The target is acyl carrier protein from Streptomycetaceae, and the binder is a nanobody.

Target sequence: MTDTDHEALIRLVCQVVRLMAPQQPRAVRPADRLVGDLGFHSLALVEMSFTLEGLFSLDEMAMEDARRIVRVQDIADLVREAIEEGAGQMPSDDDLSDLAERYGTVWEPVS
Starting nanobody: QVQLQESGGGLVQAGGSLRLSCAAAGRTSNIVAMGWFRQAPGKEREFVGTMIWPGGSTYYADSVKGRFIISRDNAKNTVYLQMNSLKPEDTAVYYCAALDRPPGTFLPEYYWGQGTQVTVSS

The two are predicted to dock like this:
């Protein structure tokens, strides 16, 4: 995965996490803690885990590493490794639009 | 569609115990988690605890950890909240929630019950 592709993945993950965060933050950074900074409780984490699994087409093995996730960067790292190993893929534009519509907005691609 | 019905709320003295039930009905085969929230007058709804349906792992808010216990019926589709050592600050409407992940979509959906009042008197 190129450095440009990795940076794009991090920005995508930050946008996805922002949509799902219970506190509806204006911005999400890779260093933000899911629980301590963004207010995810355990049910919201389960919701996000299933959403990420579907969005990135993650297989069961990739999801077993999810127990180590503390920060947004950890999500990006897990997804990157899964894609590099052929156990995941970047989401379609349709899936991103569906996600944004669920949270009452329109998906805006990050340039 | 999933319908949730809470029961078991009431008035109890501080230090007492109460057990809430939440029965899920409808298309329940894709429920992946069930949990409890509460809302006191003038406050935002707060997370109490959840059970992950596969495997039965439970997680709790710090404010109730060690006092509240989530369990389920072996027949599935019913979750319980055993509330022990109750305090006046536990007074709230308690809501059951279910997280559903139907096949054919990646987007899970929440369903909520109508709530049951718990009042803990001094």
């Amino acid at each position: 995965m190129t450095d440009t592709d990795h940076e794009a993945l991090i920005r995508l993950v930050c946008q996805v996490v922002r949509l799902m965060a219970p506190q509806q933050p204006r911005a999400v950074r890779p260093a933000d803690r899911l629980v301590g900074d963004l207010g995810f409780h355990s049910l919201a984490l389960v919701e996000m885990s299933f959403t990420l699994e579907g969005l990135f087409s993650l297989d069961e093995m990739a999801m077993e590493d999810a127990r180590r996730i503390v920060r947004v960067q950890d999500i990006a790292d897990l997804v990157r490794e899964a894609i590099e190993e052929g156990a995941g893929q970047m989401p379609s534009d349709d899936d991103l639009s569906d996600l944004a519509e669920r949270y009452g907005t329109v998906w805006e691609p990050v340039s | 569609q999933v319908q949730l019905q809470e029961s078991g709320g009431g008035l109890v003295q501080a230090g007492g115990s109460l057990r809430l039930s939440c029965a899920a009905a409808g298309r329940t085969s894709n429920i992946v988690a069930m949990g409890w929230f509460r809302q006191a007058p003038g406050k935002e709804r707060e997370f109490v605890g959840t059970m992950i349906w596969p495997g039965g792992s439970t997680y709790y808010a710090d404010s109730v950890k060690g006092r509240f216990i989530i369990s389920r019926d072996n027949a599935k589709n019913t979750v319980y909240l055993q509330m022990n050592s109750l305090k006046p600050e536990d007074t709230a409407v308690y809501y059951c929630a279910a997280l559903d992940r139907p096949p054919g979509t990646f987007l899970p959906e929440y369903y909520w019950g109508q709530g049951t009042q718990v009042t803990v008197s001094s």

Nothing described here was made or tested in a laboratory: the structures and the effects on binding are all computed predictions.

Q: Trial 1 starts from the original nanobody, the first incumbent, and changes CDR3. What happens with valine in place of the binder's Arg101?

A: It scores about level with the incumbent, which stays. Arg101 lies against the target's Phe50, hydrogen-bonds to that residue's backbone and forms a salt bridge with the target's Glu53. Val101 keeps only the contact with Phe50, and the binder's Phe106 loses its touch on the target's Thr51. Perhaps the surviving hydrophobic contact makes up for the lost polar ones.

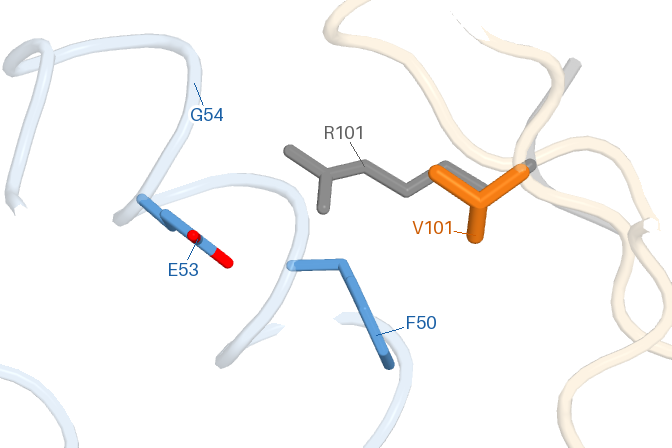
Valine (orange) in place of the binder's Arg101 (gray), with the target's Phe50, Glu53 and Gly54 in blue. Dashes in these pictures mark polar contacts in a single prediction; some don't hold up in repeat predictions, and the text doesn't count them.

Q: Trial 2 makes two substitutions in CDR3: aspartate in place of Leu99 and histidine in place of Arg101. How does the pair fare?

A: Far below the incumbent, so neither is carried forward. In the incumbent, the binder's Leu99 nestles against the target's Leu43, Val46 and Glu47, while Arg101 holds Phe50 and Glu53. With both changed, the model no longer settles on a reliable placement. An acid facing a greasy patch beside Glu47 is a plausible cause, but the trial can't separate it from the histidine.

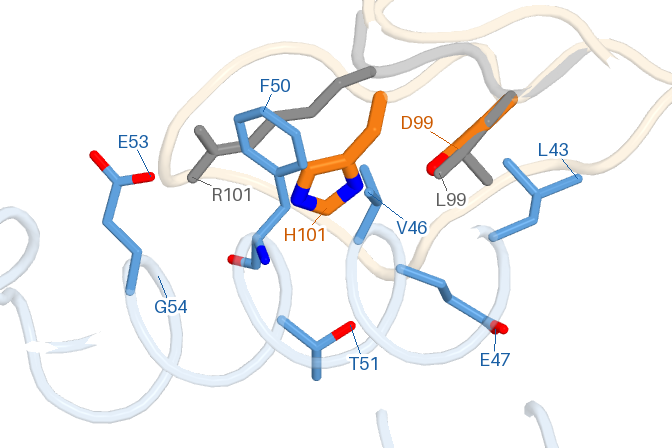
Aspartate in place of Leu99 and histidine in place of Arg101, laid onto the earlier design's pose, with the target's Leu43, Val46, Glu47, Phe50, Thr51, Glu53 and Gly54.

Q: Trial 3 moves to CDR2. What does phenylalanine do in place of the binder's Trp53?

A: It scores above the incumbent and becomes the new one. The contacts don't say why: neither Trp53 nor Phe53 holds the target steadily, and the one listed change is a loss, the hydrogen bond from the binder's Arg101 to the backbone of the target's Phe50. The smaller aromatic ring is simply preferred here.

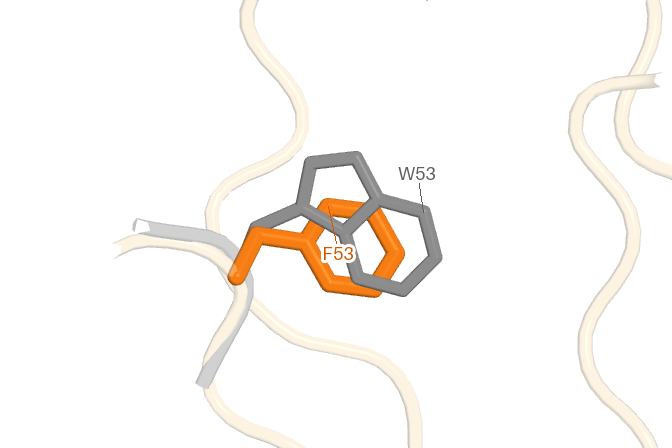
Phenylalanine in place of the binder's Trp53, with no target residue close enough to be drawn.

Q: Trial 4 pairs leucine in place of Ile52, in CDR2, with phenylalanine in place of Ala97, at the start of CDR3. What is the result?

A: A score far below the incumbent, which stands. Leu52 still touches the target's Val46, as Ile52 did. Phe97 presses on the target's Leu43, where Ala97 made only a marginal contact. Around them, the binder's Phe37 and Phe47 let go of the target's His41, Phe47 moves to Ser42 and Leu43, and Thr50 loses Leu43. The bulk of Phe97 may be what disturbs this neighborhood, though the two substitutions were never tried apart.

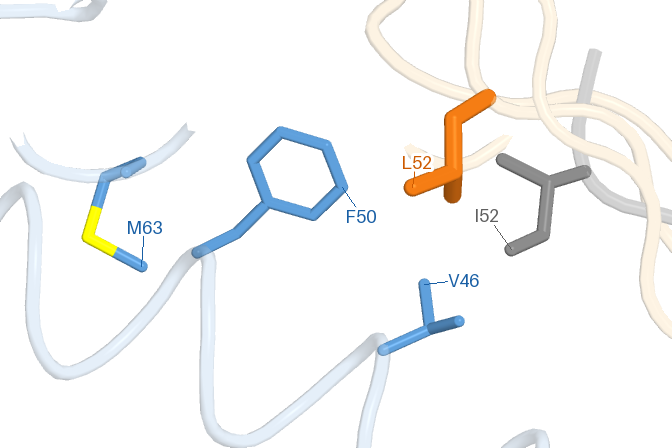
Leucine in place of the binder's Ile52, with the target's Val46, Phe50 and Met63.

Q: In trial 5, glutamate takes the place of the binder's Pro108, in CDR3. Does it help?

A: No, it lands far below the incumbent, and proline returns. Pro108 rests on the target's Glu47 and Thr51, and its backbone hydrogen-bonds to the target's Arg102. Glu108 keeps that backbone bond and adds hydrogen bonds to Thr51, yet it brings a negative charge close to the negative Glu47. That repulsion probably outweighs the new bonds.

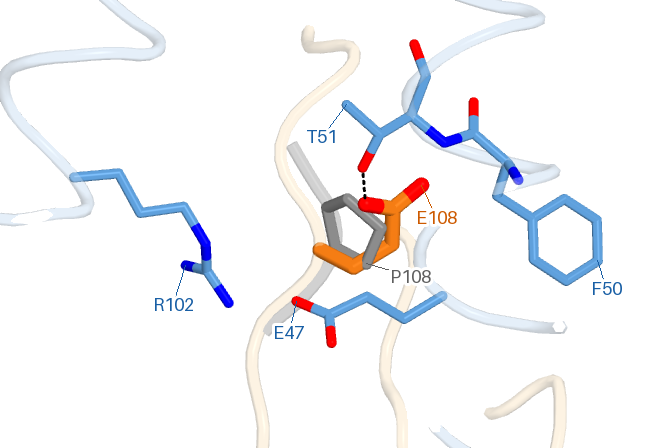
Glutamate in place of the binder's Pro108, with the target's Glu47, Phe50, Thr51 and Arg102.

Q: Trial 6 adds a single hydroxyl, with tyrosine in place of the binder's Phe106 in CDR3. What does it change?

A: The design scores below the incumbent, so Phe106 stays. That ring touches the target's Thr51, Gly54, Leu55 and Asp95. Tyr106 keeps Gly54 and Leu55 and hydrogen-bonds to the backbone of Asp95, but loses Thr51. Nearby, the binder's Leu107 loses the target's Asp98 and Glu109 loses its salt bridge with Arg102. The added polar group may suit this largely hydrophobic spot poorly.

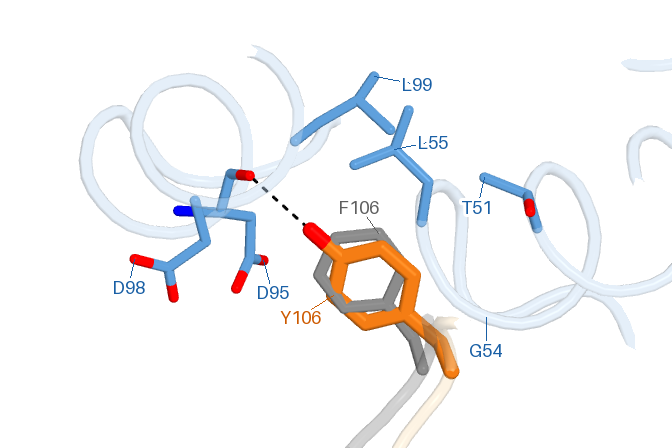
Tyrosine in place of the binder's Phe106, with the target's Thr51, Gly54, Leu55, Asp95, Asp98 and Leu99.

Q: Trial 7 returns to CDR2 with valine in place of Ile52 and glutamate in place of Pro54. Where does the pair land?

A: Above the incumbent, so both substitutions are carried forward. Oddly, Val52 makes only slight contact with the target's Val46, which Ile52 held more firmly, and position 54 has no steady contact before or after. The visible gain is next door, where the side chain of the binder's Thr50 now hydrogen-bonds to the backbone of the target's Leu43. The smaller Val52 may allow this, but the credit can't be divided.

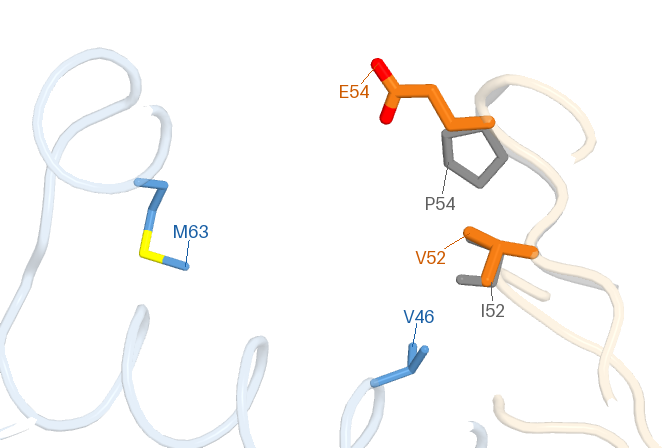
Valine in place of Ile52 and glutamate in place of Pro54 on the binder, with the target's Val46 and Met63.

Q: Trial 8 revisits position 108 of the binder. How does tyrosine do in place of Pro108?

A: It falls far below the incumbent, and proline remains. Tyr108 keeps the backbone hydrogen bond to the target's Arg102, but trades Pro108's contacts with Glu47 and Thr51 for one with Phe50. A large ring is probably too bulky to keep the original fit.

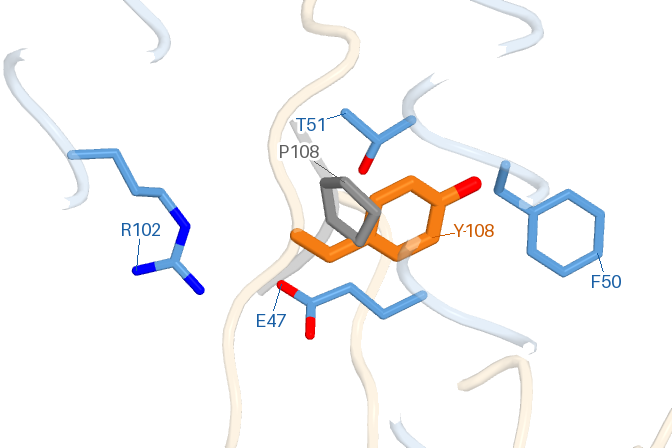
Tyrosine in place of the binder's Pro108, with the target's Glu47, Phe50, Thr51 and Arg102.

Q: Trial 9 changes two CDR3 residues, with glutamate in place of Leu99 and isoleucine in place of Pro108. What comes of it?

A: Another score far below the incumbent, which is kept. Leu99's contacts with the target's Leu43, Val46 and Glu47, and Pro108's with Glu47, Thr51 and Arg102, have no dependable counterpart, because the model can't place this variant with confidence. Glutamate near Glu47 would be expected to repel it, but isoleucine's share is unknown.

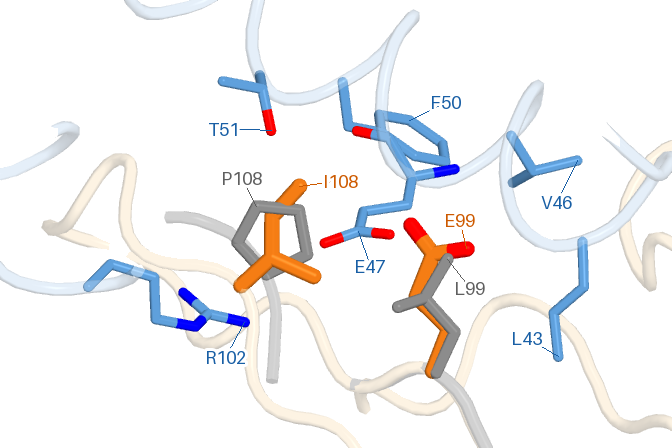
Glutamate in place of Leu99 and isoleucine in place of Pro108, laid onto the earlier design's pose, with the target's Leu43, Val46, Glu47, Phe50, Thr51 and Arg102.

Q: Trial 10 puts serine in place of Gly35, in CDR1, and proline in place of Tyr59, in CDR2. Can the binder absorb both?

A: Not according to the model: it scores far below the incumbent, and both are dropped. Ser35 sits more firmly on the target's Leu43 than Gly35 did, and Pro59 still touches Ser42, as Tyr59 did. The damage shows at the binder's Thr50, which loses both its contact with Leu43 and its hydrogen bond to that residue's backbone. Which substitution is responsible remains open.

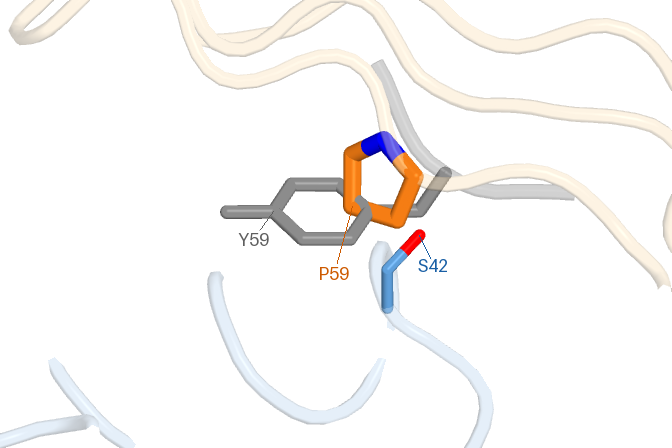
Proline in place of the binder's Tyr59, with the target's Ser42.

Q: Trial 11 combines threonine in place of Asp100 with methionine in place of Pro108, both in CDR3. How do they score together?

A: Above the incumbent, and both are kept. Met108 holds the target's Glu47 as Pro108 did, swaps Thr51 for Phe50, and retains the backbone hydrogen bond to Arg102. Position 100 has no steady contact either way. A flexible, uncharged side chain may suit the ground beside Phe50, though threonine could also contribute.

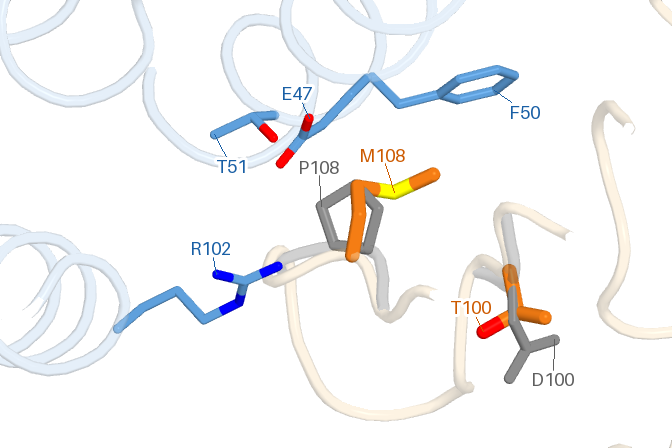
Threonine in place of Asp100 and methionine in place of Pro108 on the binder, with the target's Glu47, Phe50, Thr51 and Arg102.

Q: Trial 12 puts leucine in place of Phe53, in CDR2, and proline in place of Leu107, in CDR3. What follows?

A: The score drops far below the incumbent, which holds its place. Position 53 still has no steady contact. Leu107 touches the target's Asp98, Leu99 and Arg102, whereas Pro107 reaches only Arg102 and Tyr103. The backbone hydrogen bond from the binder's Met108 to Arg102 disappears, as do Thr50's hydrogen bonds to Ser42 and to the backbone of Leu43. Proline's rigidity may disturb the loop, but the leucine can't be excluded.

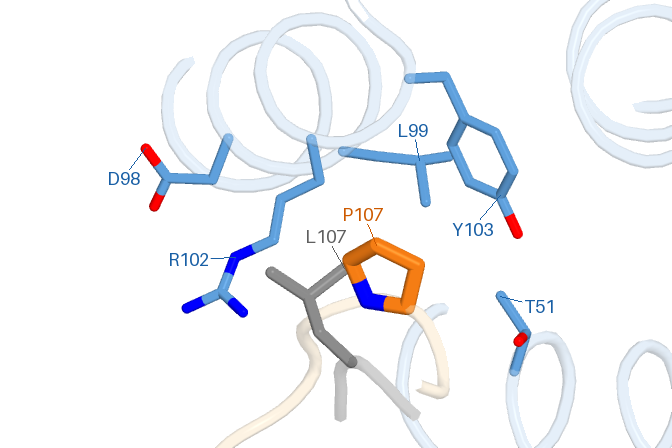
Proline in place of the binder's Leu107, with the target's Thr51, Asp98, Leu99, Arg102 and Tyr103.

Q: Trial 13 goes back to position 101 of the binder. What does phenylalanine do in place of Arg101?

A: It scores below the incumbent, so arginine stays. Phe101 keeps the contact with the target's Phe50 but gives up the salt bridge with Glu53, and the binder's Phe106 loses Thr51. Valine showed much the same contacts here without a clear penalty, so they don't explain the difference.

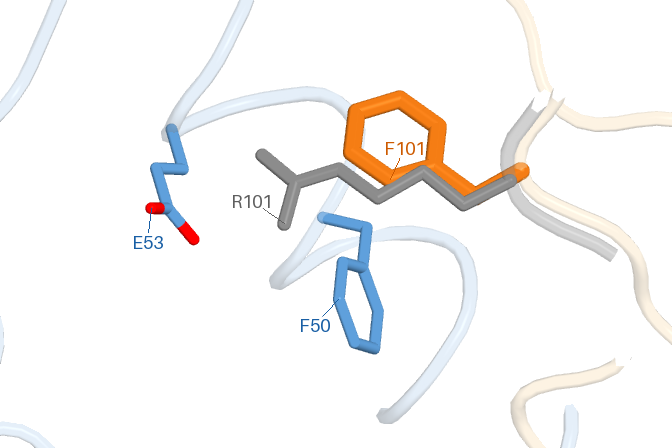
Phenylalanine in place of the binder's Arg101, with the target's Phe50 and Glu53.

Q: Trial 14 tests position 35, in CDR1, on its own. What if valine stands in place of the binder's Gly35?

A: The result is below the incumbent, and glycine is retained. Val35 makes a fuller contact with the target's Leu43, and the binder's Val52 gains Val46 and Phe50. But the whole pose shifts: Phe37 and Phe47 leave His41, and Thr50 loses its hydrogen bond to Ser42. The added side chain probably needs room that the original pose lacks.

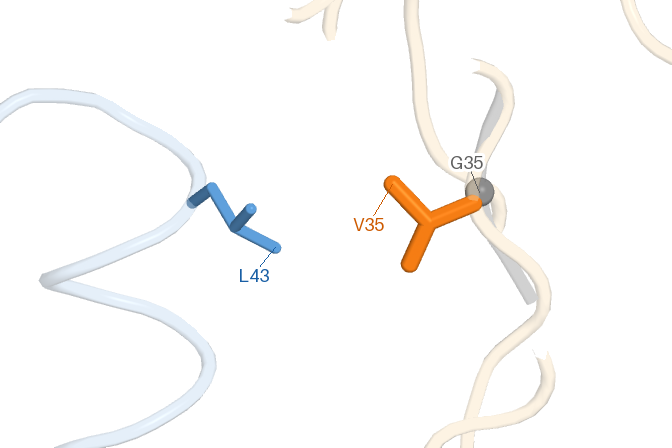
Valine in place of the binder's Gly35, with the old binder laid onto the new pose and the target's Leu43.

Q: Trial 15 looks at the end of CDR3. Can methionine stand in place of the binder's Tyr110?

A: It draws roughly level with the incumbent, which is kept. Tyr110 touches the target's Leu43 and Glu47 and hydrogen-bonds to Glu47. Met110 holds only Leu43. That hydrophobic contact may matter more here than the hydrogen bond.

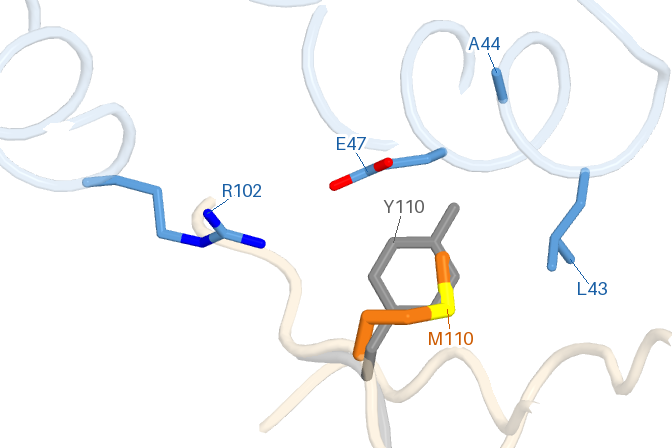
Methionine in place of the binder's Tyr110, with the target's Leu43, Ala44, Glu47 and Arg102.

Q: Trial 16 sets histidine in place of Tyr59, in CDR2, and lysine in place of Arg101, in CDR3. Does the pair move the score?

A: Hardly at all, and the incumbent stays. His59 rests on the target's Ser42 just as Tyr59 did. Lys101 still lies along Phe50, but Arg101's salt bridge with Glu53 is no longer seen. As the two came together, one could be masking the other.

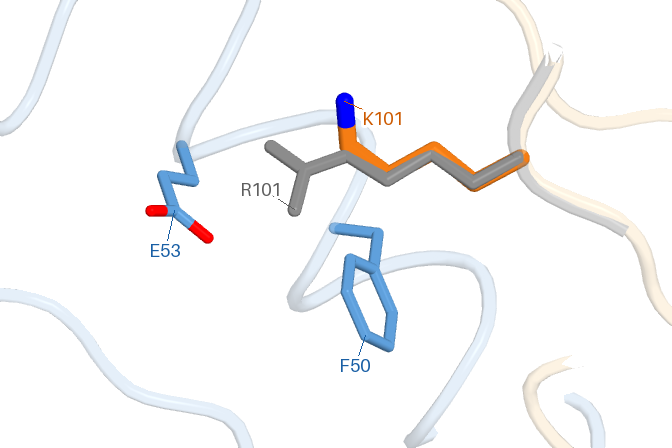
Lysine in place of the binder's Arg101, with the target's Phe50 and Glu53.

Q: Trial 17 puts a charge in CDR3, with glutamate in place of the binder's Leu107. What is the effect?

A: A large drop below the incumbent, so leucine stays. Leu107 is in contact with the target's Asp98, Leu99 and Arg102. Glu107 loses that hold and sits close to Asp98, and two negative charges side by side would be expected to repel.

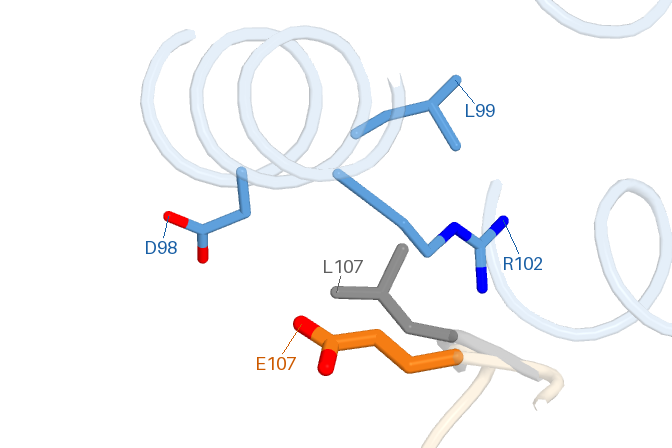
Glutamate in place of the binder's Leu107, with the target's Asp98, Leu99 and Arg102.

Q: Trial 18 exchanges one flexible hydrophobic residue for another, with leucine in place of the binder's Met108 in CDR3. Is there a difference?

A: Almost none: it matches the incumbent, which is retained. Leu108 keeps the contacts with the target's Glu47 and Phe50 and the backbone hydrogen bond to Arg102, while the binder's Phe106 gains Asp98. The two side chains are similar in size and greasiness, which probably explains the tie.

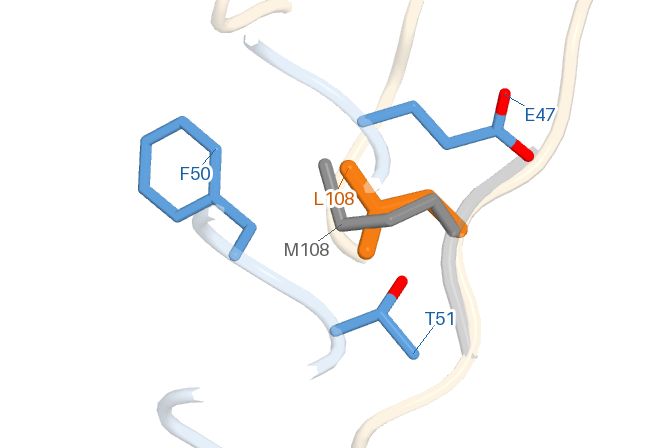
Leucine in place of the binder's Met108, with the target's Glu47, Phe50 and Thr51.

The best design overall is therefore the incumbent set in trial 11, with Val52, Phe53, Glu54, Thr100 and Met108. It scores far above the starting nanobody, and its predicted interface is modelled with confidence.

Final nanobody: QVQLQESGGGLVQAGGSLRLSCAAAGRTSNIVAMGWFRQAPGKEREFVGTMVFEGGSTYYADSVKGRFIISRDNAKNTVYLQMNSLKPEDTAVYYCAALTRPPGTFLMEYYWGQGTQVTVSS

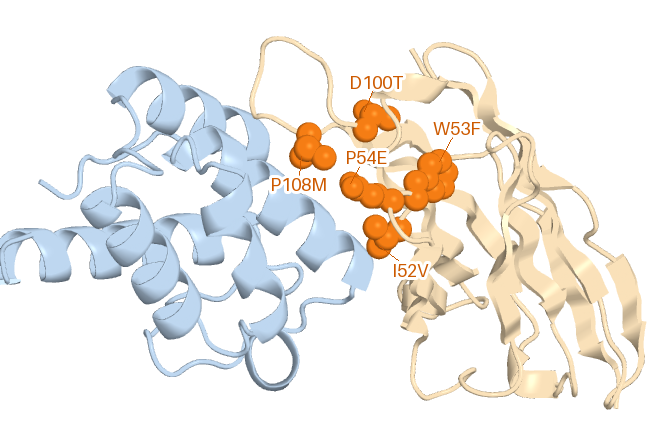
The whole final complex, with the target in pale blue, the binder in pale orange and the side chains that differ from the start as orange spheres.

What does this target want from a binder? The predictions favor a mostly hydrophobic CDR3 laid across its helices. Leu107 should stay: glutamate there fares badly alone, and proline does so in a pair. Leu99 looks equally worth keeping, though its acidic replacements were only tried alongside other changes. Phenylalanine is preferred over tyrosine at 106, and methionine or leucine serves at 108, where glutamate and tyrosine fail. Position 101 is more tolerant, accepting arginine or valine, and apparently lysine, but not phenylalanine. Position 110 takes tyrosine or methionine.

In CDR2, phenylalanine beats tryptophan at 53, and valine at 52 did well alongside Glu54. Thr50 merits protection, since its hydrogen bonds vanish in several poor variants. Gly35 is best left small. Above all, the predictions advise against acids facing the target's Glu47 or Asp98, and against added bulk where the binder already fits closely.